Biochemist: The target is a bacterial HicB family protein: MNTMEYKEYVAKIEYDPEIKLFCGTVINATPNTFYGASVDELEKELANTIEEYFKFCSEKGLKPKKPEVQSVRS

The starting nanobody, numbered sequentially like the target, is: QVQLVESGGGLVQAGGSLRLSCAASGFIFSFNAMYWYRQAPGKEREWVAAINAFGSHTEYADSVKGRFTISRDNAKNTVYLQMNSLKPEDTAVYYCYVRILGKYWGQGTQVTVSA

Co-folded model of the target and the binder:
């Protein structure tokens, strides 16, 4: 399983040959999804997604959900 | 619970324009990248465009680059596809799509471009 991590948020990375992009989904917290054409783009998009999630929570007076420890299932 | 409902399709002459809309519900729209696909009769479904969750980055298939623009309004939970300079080969059913641990498709909206 290809994964990527930012501040303990883990995203599963899958290549979609139809669109020729890598797609990412956060799996150990509320799902945030993103895409990129390279590892560098994916890392930037993951970080952006999580930082925007933090900003959203701060603006609403909410605490971000802490990432959960995930068991390997497949 | 995830629902995607496309609208705005129709019949248009080549060189014309259409704007498609996709209303989304049942998930947190603003946290998810959104996609447009299309399927012409007798052909495989093909990807058209993608937009990231925040609307700051877009990607397009080569066949539509420069003619189509994907956009989103996170306050209205809606993603759009502005289609300009339409060609007969753009004739297809257009679907919006989201991938949130599963794959979710709208029912599609027909676009027909006459020569």
């Amino acid at each position: 399983m290809n994964t990527m991590e930012y501040k303990e948020y883990v995203a599963k990375i899958e290549y979609d040959p139809e669109i020729k992009l890598f797609c990412g989904t956060v799996i150990n917290a509320t799902p945030n999804t993103f895409y990129g054409a390279s590892v560098d783009e994916l890392e930037k998009e993951l970080a952006n997604t999580i930082e925007e999630y933090f900003k959203f929570c701060s603006e609403k007076g909410l605490k971000p959900k802490k990432p959960e420890v995930q068991s390997v299932r497949s | 619970q995830v629902q995607l409902v496309e609208s705005g399709g129709g019949l248009v002459q080549a060189g014309g324009s259409l704007r498609l809309s996709c209303a989304a519900s049942g998930f947190i729209f603003s946290f998810n990248a959104m996609y447009w696909y299309r399927q012409a009769p007798g052909k495989e479904r093909e990807w058209v465009a993608a937009i990231n969750a925040f609307g700051s980055h877009t990607e397009y298939a080569d066949s539509v680059k420069g003619r189509f623009t994907i956009s989103r309004d996170n306050a209205k939970n809606t993603v759009y596809l502005q289609m300009n300079s339409l060609k007969p080969e753009d004739t297809a059913v257009y679907y919006c799509y989201v991938r949130i641990l599963g794959k979710y498709w709208g029912q599609g909206t027909q676009v027909t471009v006459s020569a």

Structural biologist: Every structure and outcome here is predicted, not measured.

Biochemist: What does the binder substitution Y35F, in CDR1, do to binding?

Structural biologist: Predicted binding holds steady. Phenylalanine rests against target I19 and Y35 just as tyrosine does, so the hydroxyl seems dispensable. The starting design remains the incumbent.

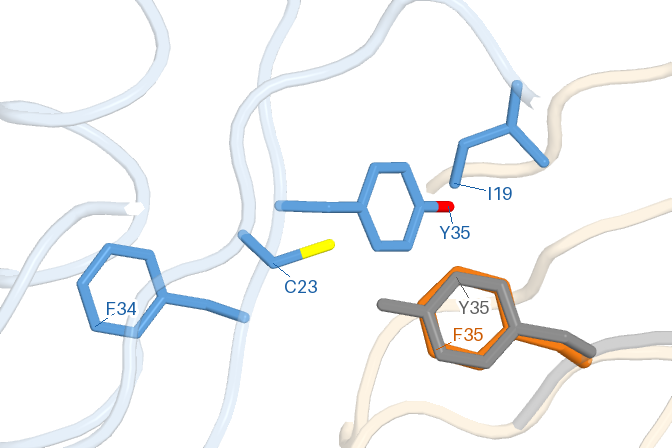
Binder Y35F near target I19 and Y35, with the old side chain gray, the new one orange and target residues blue. Each close-up shows one of several predicted models, with close polar atoms joined by dashes; the text goes by what most predictions agree on, which may be fewer bonds.

Biochemist: What's the likely effect of A50L with H57K, both in CDR2?

Structural biologist: Likely a gain in binding, and this becomes the incumbent. Leucine keeps alanine's contact with target Y35. Lysine, like histidine, hydrogen-bonds to that residue, but adds salt bridges to target E41 and E45. Some contacts elsewhere shift. A positive charge plausibly suits those glutamates, though this round cannot separate the substitutions.

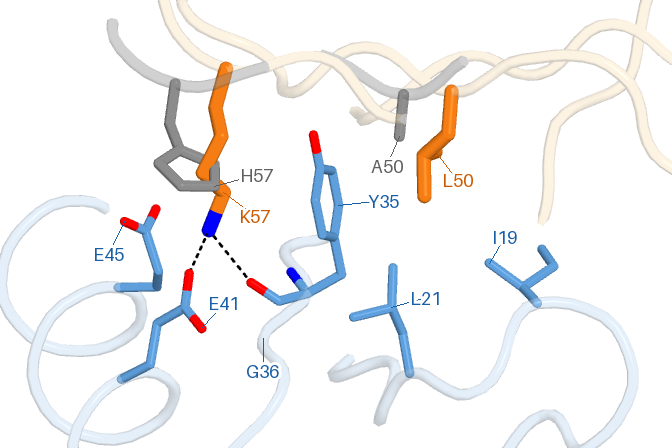
H57K and A50L with target I19, Y35, E41 and E45.

Biochemist: If the incumbent acquires A33I in CDR1, which way does binding move?

Structural biologist: Upward, most likely, so we carry it forward. Isoleucine keeps the backbone hydrogen bond to target T33 and extends alanine's packing from target Y35 to T33 and F34. The larger hydrophobic side chain probably fills spare room along that strand.

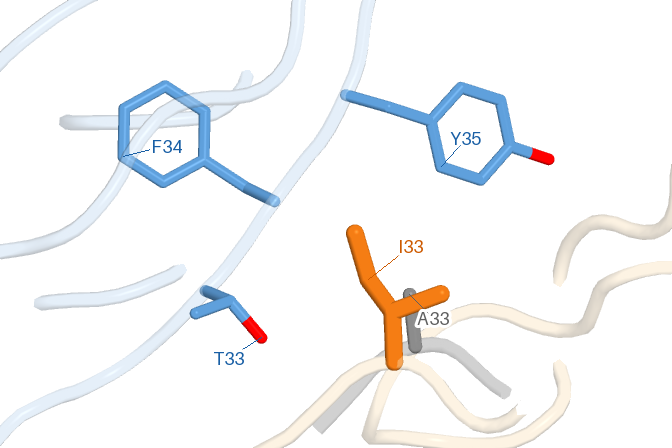
A33I with target T33, F34 and Y35.

Biochemist: What do I28N and I33Y, both in CDR1, do together?

Structural biologist: They weaken predicted binding sharply. Asparagine loses isoleucine's faint contact with target T30. Tyrosine hydrogen-bonds to target E45 but gives up the backbone bond to target T33, and binder Y35 and L50 leave target I19. The ring may be too bulky, though either substitution could contribute.

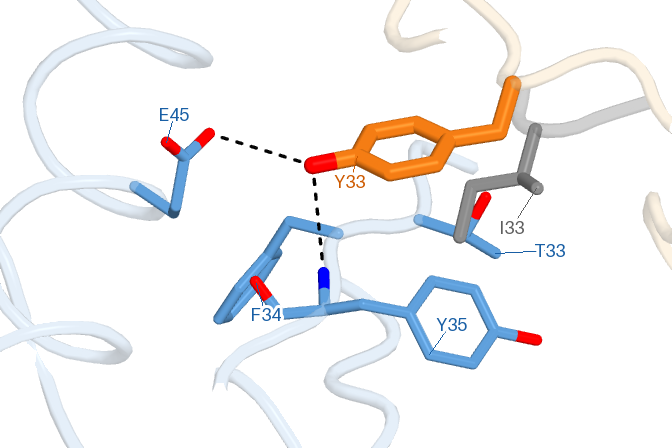
I33Y with target T33, F34, Y35 and E45.

Biochemist: What's the likely effect of N32V in CDR1 with L50S?

Structural biologist: Likely a large loss. Valine cannot keep asparagine's hydrogen bond to target T33, and small, polar serine only grazes target I19 and Y35, where leucine packs. Either loss could matter.

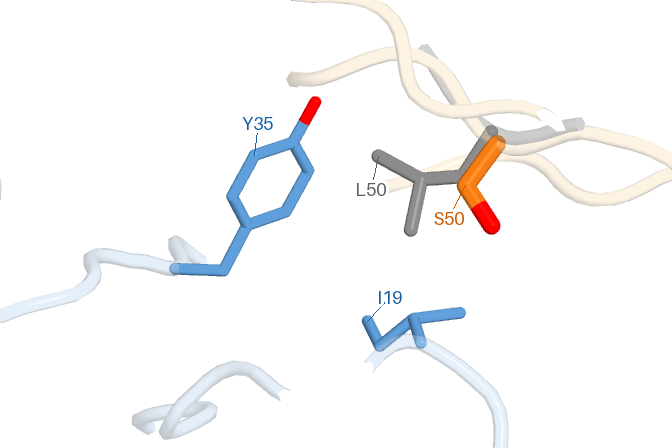
L50S with target I19 and Y35.

Biochemist: Suppose the incumbent acquires K57W. Where does binding go?

Structural biologist: Far downward, most likely. The variant has no reliable pose, so its contacts are unknown. I infer that a bulky, neutral ring cannot replace lysine's salt bridges to target E41 and E45.

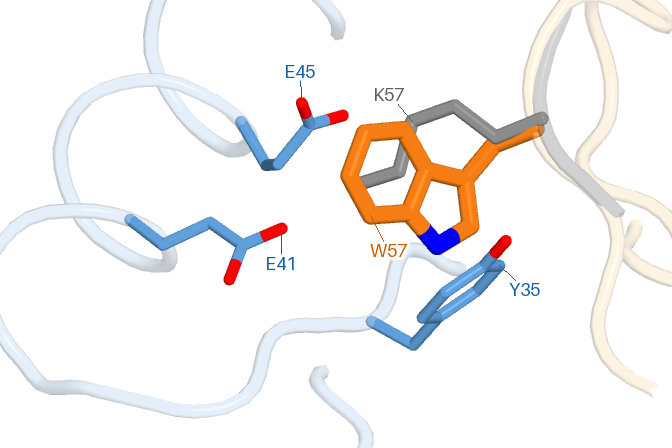
K57W laid onto the earlier design's pose, with target Y35, E41 and E45.

Biochemist: What does K57W do alongside R99T in CDR3?

Structural biologist: Predicted binding falls steeply, again without a trustworthy pose. Threonine removes the charge that pairs with target E14, but K57W alone already causes a large drop, so arginine's importance stays unresolved.

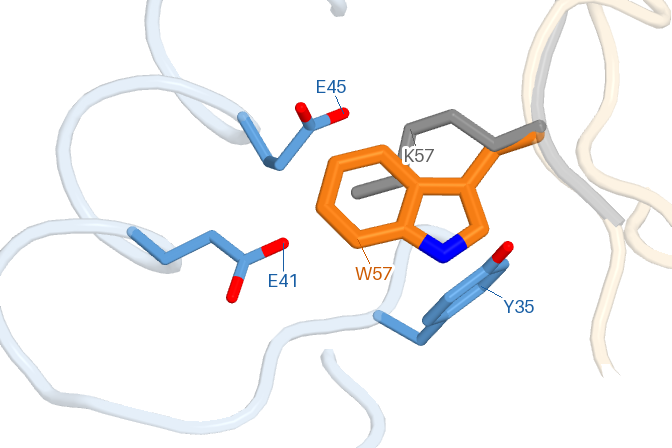
K57W overlaid on the earlier design's pose, beside target Y35, E41 and E45.

Biochemist: What's the likely effect of L101Y in CDR3?

Structural biologist: Likely no real change. Both side chains lean on target P31, and the ring finds no additional steady partner. The incumbent keeps leucine.

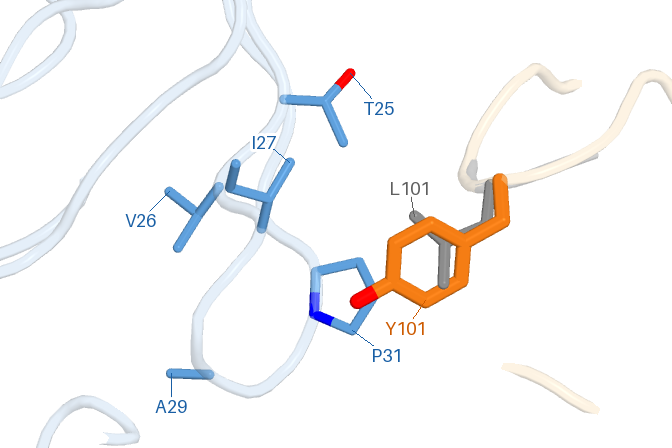
L101Y near target T25, I27 and P31.

Biochemist: If the incumbent takes I28S, which way does binding move?

Structural biologist: Probably nowhere. Serine, like isoleucine, only brushes target T30. Binder N32 gains hydrogen bonds to the target backbone while binder F31 loses contact with T30, with no net benefit.

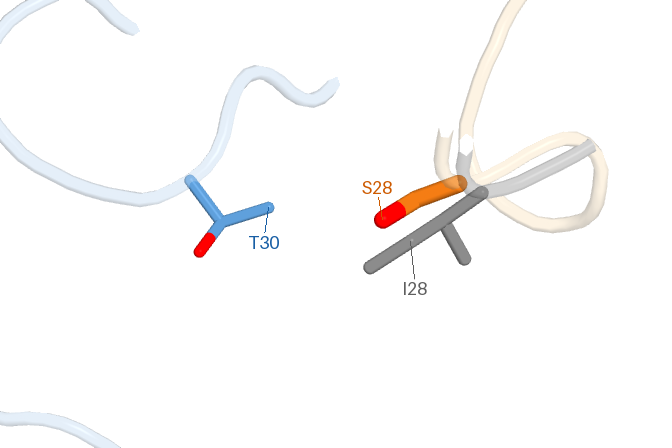
I28S with target T30.

Biochemist: What does L101P do to binding?

Structural biologist: Nothing notable in the prediction. Proline also sits against target P31, which apparently accepts quite different shapes here.

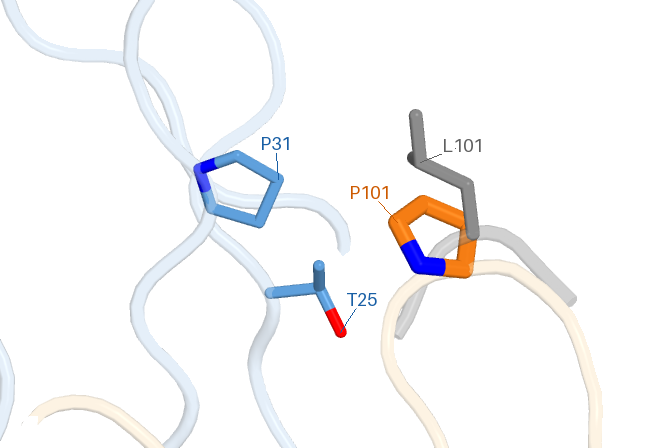
L101P with target T25 and P31.

Biochemist: What's the likely effect of I33Y alone?

Structural biologist: Likely a large loss, with no dependable pose. So tyrosine needs no help from I28N to cause such a drop. The space isoleucine occupies against target T33, F34 and Y35 is probably too tight for it.

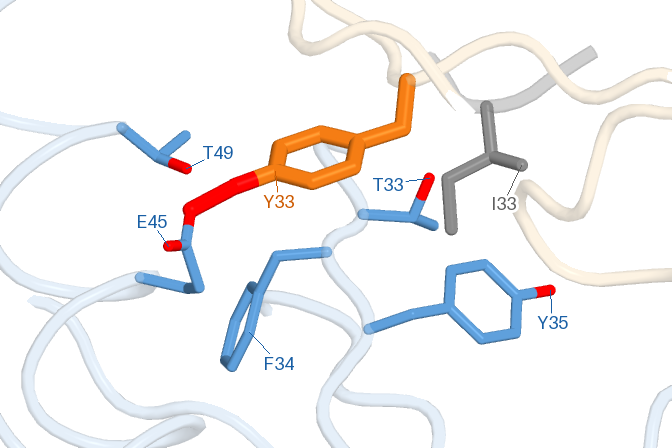
I33Y with target T33, F34, Y35, E45 and T49.

Biochemist: And if the incumbent acquires I33V?

Structural biologist: Binding most likely stays flat. Valine preserves isoleucine's packing and backbone hydrogen bond, although binder K57 and E59 lose some hydrogen bonding to target Y35. A compact, branched side chain seems sufficient. Isoleucine stays.

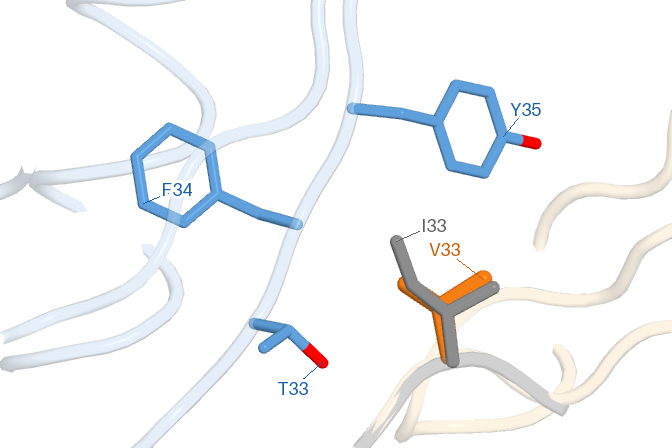
I33V with target T33, F34 and Y35.

Biochemist: What does T58Y in CDR2 do?

Structural biologist: Predicted binding holds steady. This position hydrogen-bonds to target Y35 through its backbone, which tyrosine supplies equally well. Neighboring K57 loses its hydrogen bonds to that residue at no evident cost.

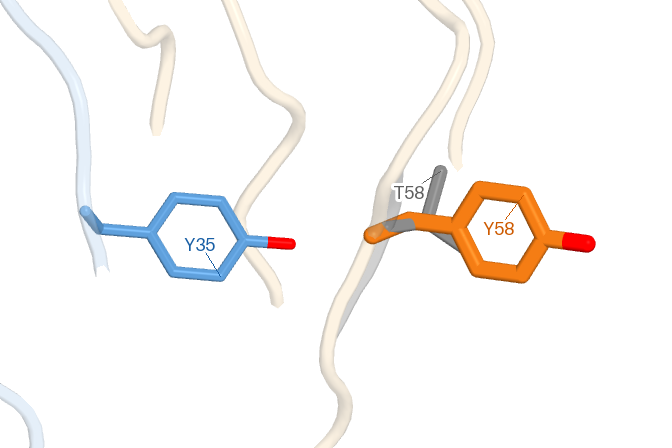
T58Y with target Y35.

Biochemist: What's the likely effect of binder Y35V with K57F?

Structural biologist: Likely a severe loss, and no pose is credible. Valine shrinks the side chain touching target I19, while phenylalanine removes the charge facing target E41 and E45. The result echoes K57W, but I cannot apportion it between them.

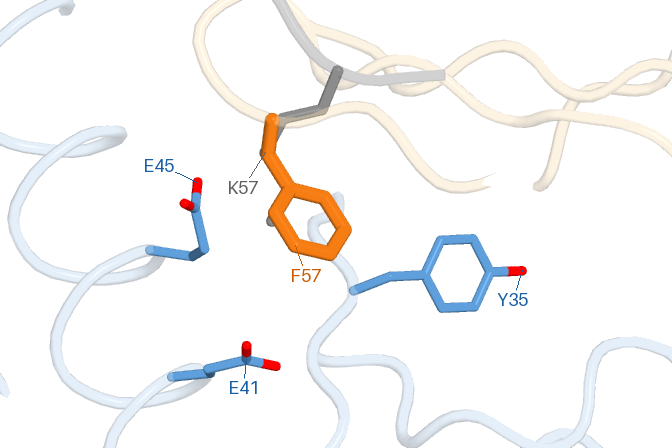
K57F with target Y35, E41 and E45.

Biochemist: Suppose the incumbent acquires I28V and Y35F. Which way does binding go?

Structural biologist: Probably neither way. Valine still just skims target T30, and phenylalanine keeps tyrosine's contact with target I19. Binder K57 again sheds hydrogen bonds to target Y35, suggesting its salt bridges matter more. Neither substitution is kept.

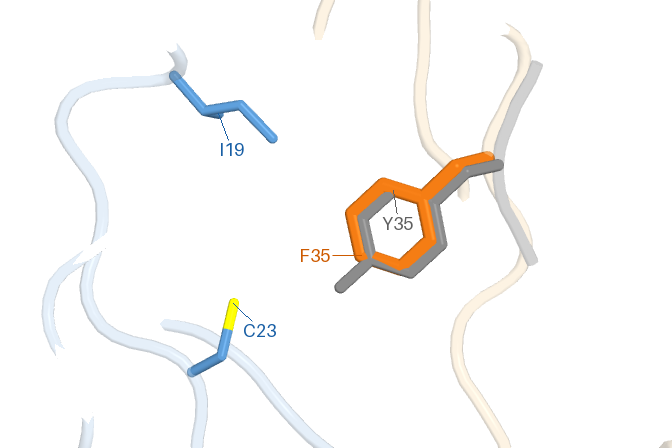
Binder Y35F with target I19 and C23.

Biochemist: What does binder N32H do?

Structural biologist: It strengthens predicted binding and gives us a new incumbent. Histidine retains asparagine's hydrogen bond to target T33, adds another to the backbone of target P31, and lies against target P31 and N32. Its ring probably helps by combining polar contacts with packing along this loop.

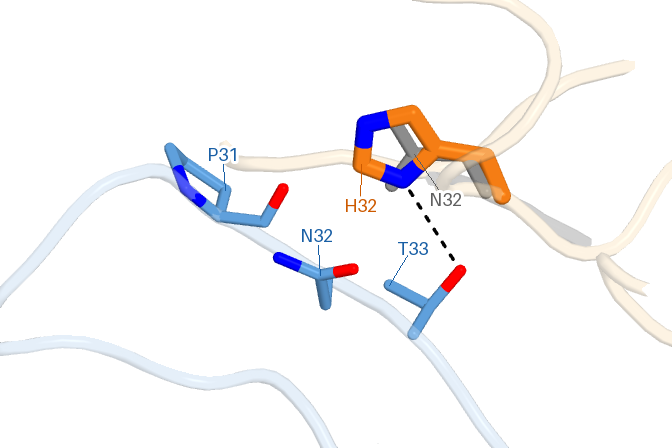
Binder N32H with target P31, N32 and T33.

Biochemist: What's the likely effect of L50I?

Structural biologist: Likely no real change. Isoleucine stays on target Y35 and trades target I19 for L21, one hydrophobic partner for another. Binder H32 and E59 lose some hydrogen bonding without an apparent penalty. Leucine stays.

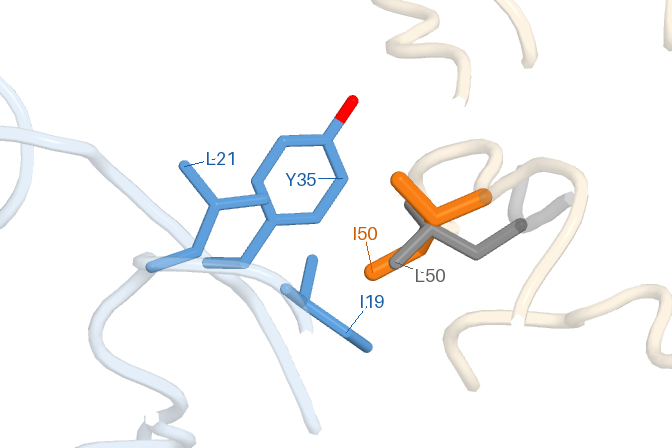
L50I with target I19, L21 and Y35.

Biochemist: If the incumbent acquires F31L in CDR1, where does binding move?

Structural biologist: Downward, most likely. Leucine keeps the backbone hydrogen bond to target T33 and the contacts with target N32 and Y53, but no longer reaches target T30 or F56. This partly aromatic patch seems to need phenylalanine's broad ring.

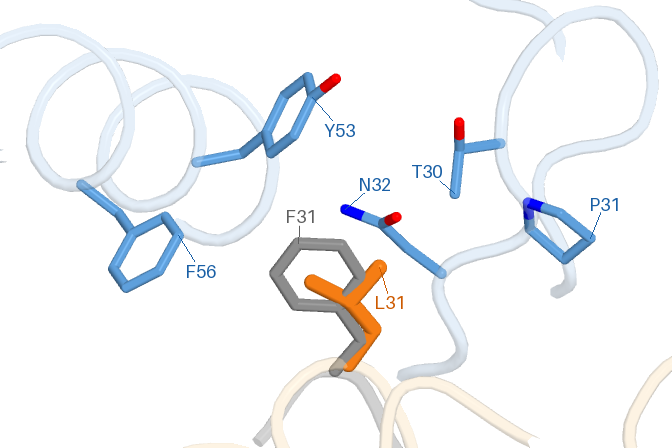
F31L with target T30, N32, Y53 and F56.

Biochemist: What does F54N in CDR2 do?

Structural biologist: Nothing notable is predicted. Phenylalanine lies against target N48 and E52 on a helix. Asparagine loses N48 but keeps E52 and hydrogen-bonds to it, apparently an even trade.

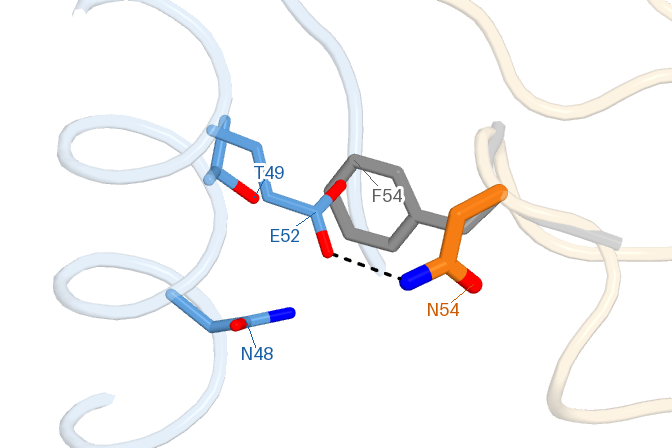
F54N with target N48, T49 and E52.

Biochemist: Which design is best overall?

Structural biologist: The incumbent carrying N32H, A33I, A50L and H57K. It is predicted to bind far better than the start, with a confidently modelled interface: QVQLVESGGGLVQAGGSLRLSCAASGFIFSFHIMYWYRQAPGKEREWVALINAFGSKTEYADSVKGRFTISRDNAKNTVYLQMNSLKPEDTAVYYCYVRILGKYWGQGTQVTVSA

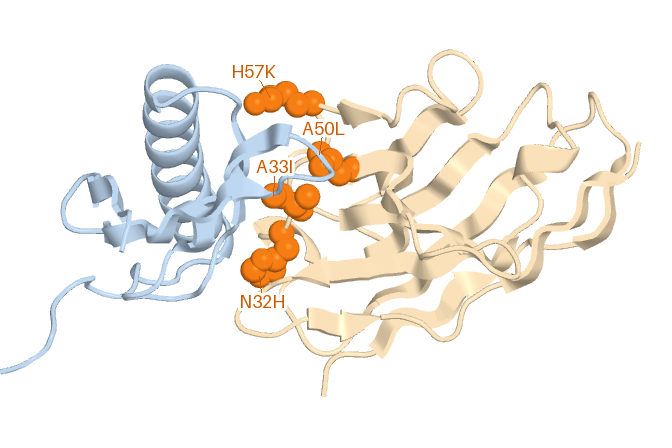
The final complex, target pale blue and binder pale orange, with side chains that differ from the start as orange spheres.

Biochemist: What does this target want from a binder?

Structural biologist: The predictions favor a close fit of CDR1 and CDR2 along the target strand from T33 to Y35. In the binder, that means phenylalanine at 31, reaching target Y53 and F56; histidine at 32, packing and hydrogen-bonding around target P31; and isoleucine or valine at 33. They favor lysine at 57, facing target E41 and E45. Leucine or isoleucine suits 50, and tyrosine or phenylalanine suits 35, both by the hydrophobic patch around target I19, though their individual contributions are not isolated.

Binder positions 28, 54, 58 and 101 tolerate the single substitutions tried, with no predicted gain. The predictions argue against tyrosine at 33, an aromatic ring replacing lysine at 57, leucine at 31, and valine at 32 combined with serine at 50.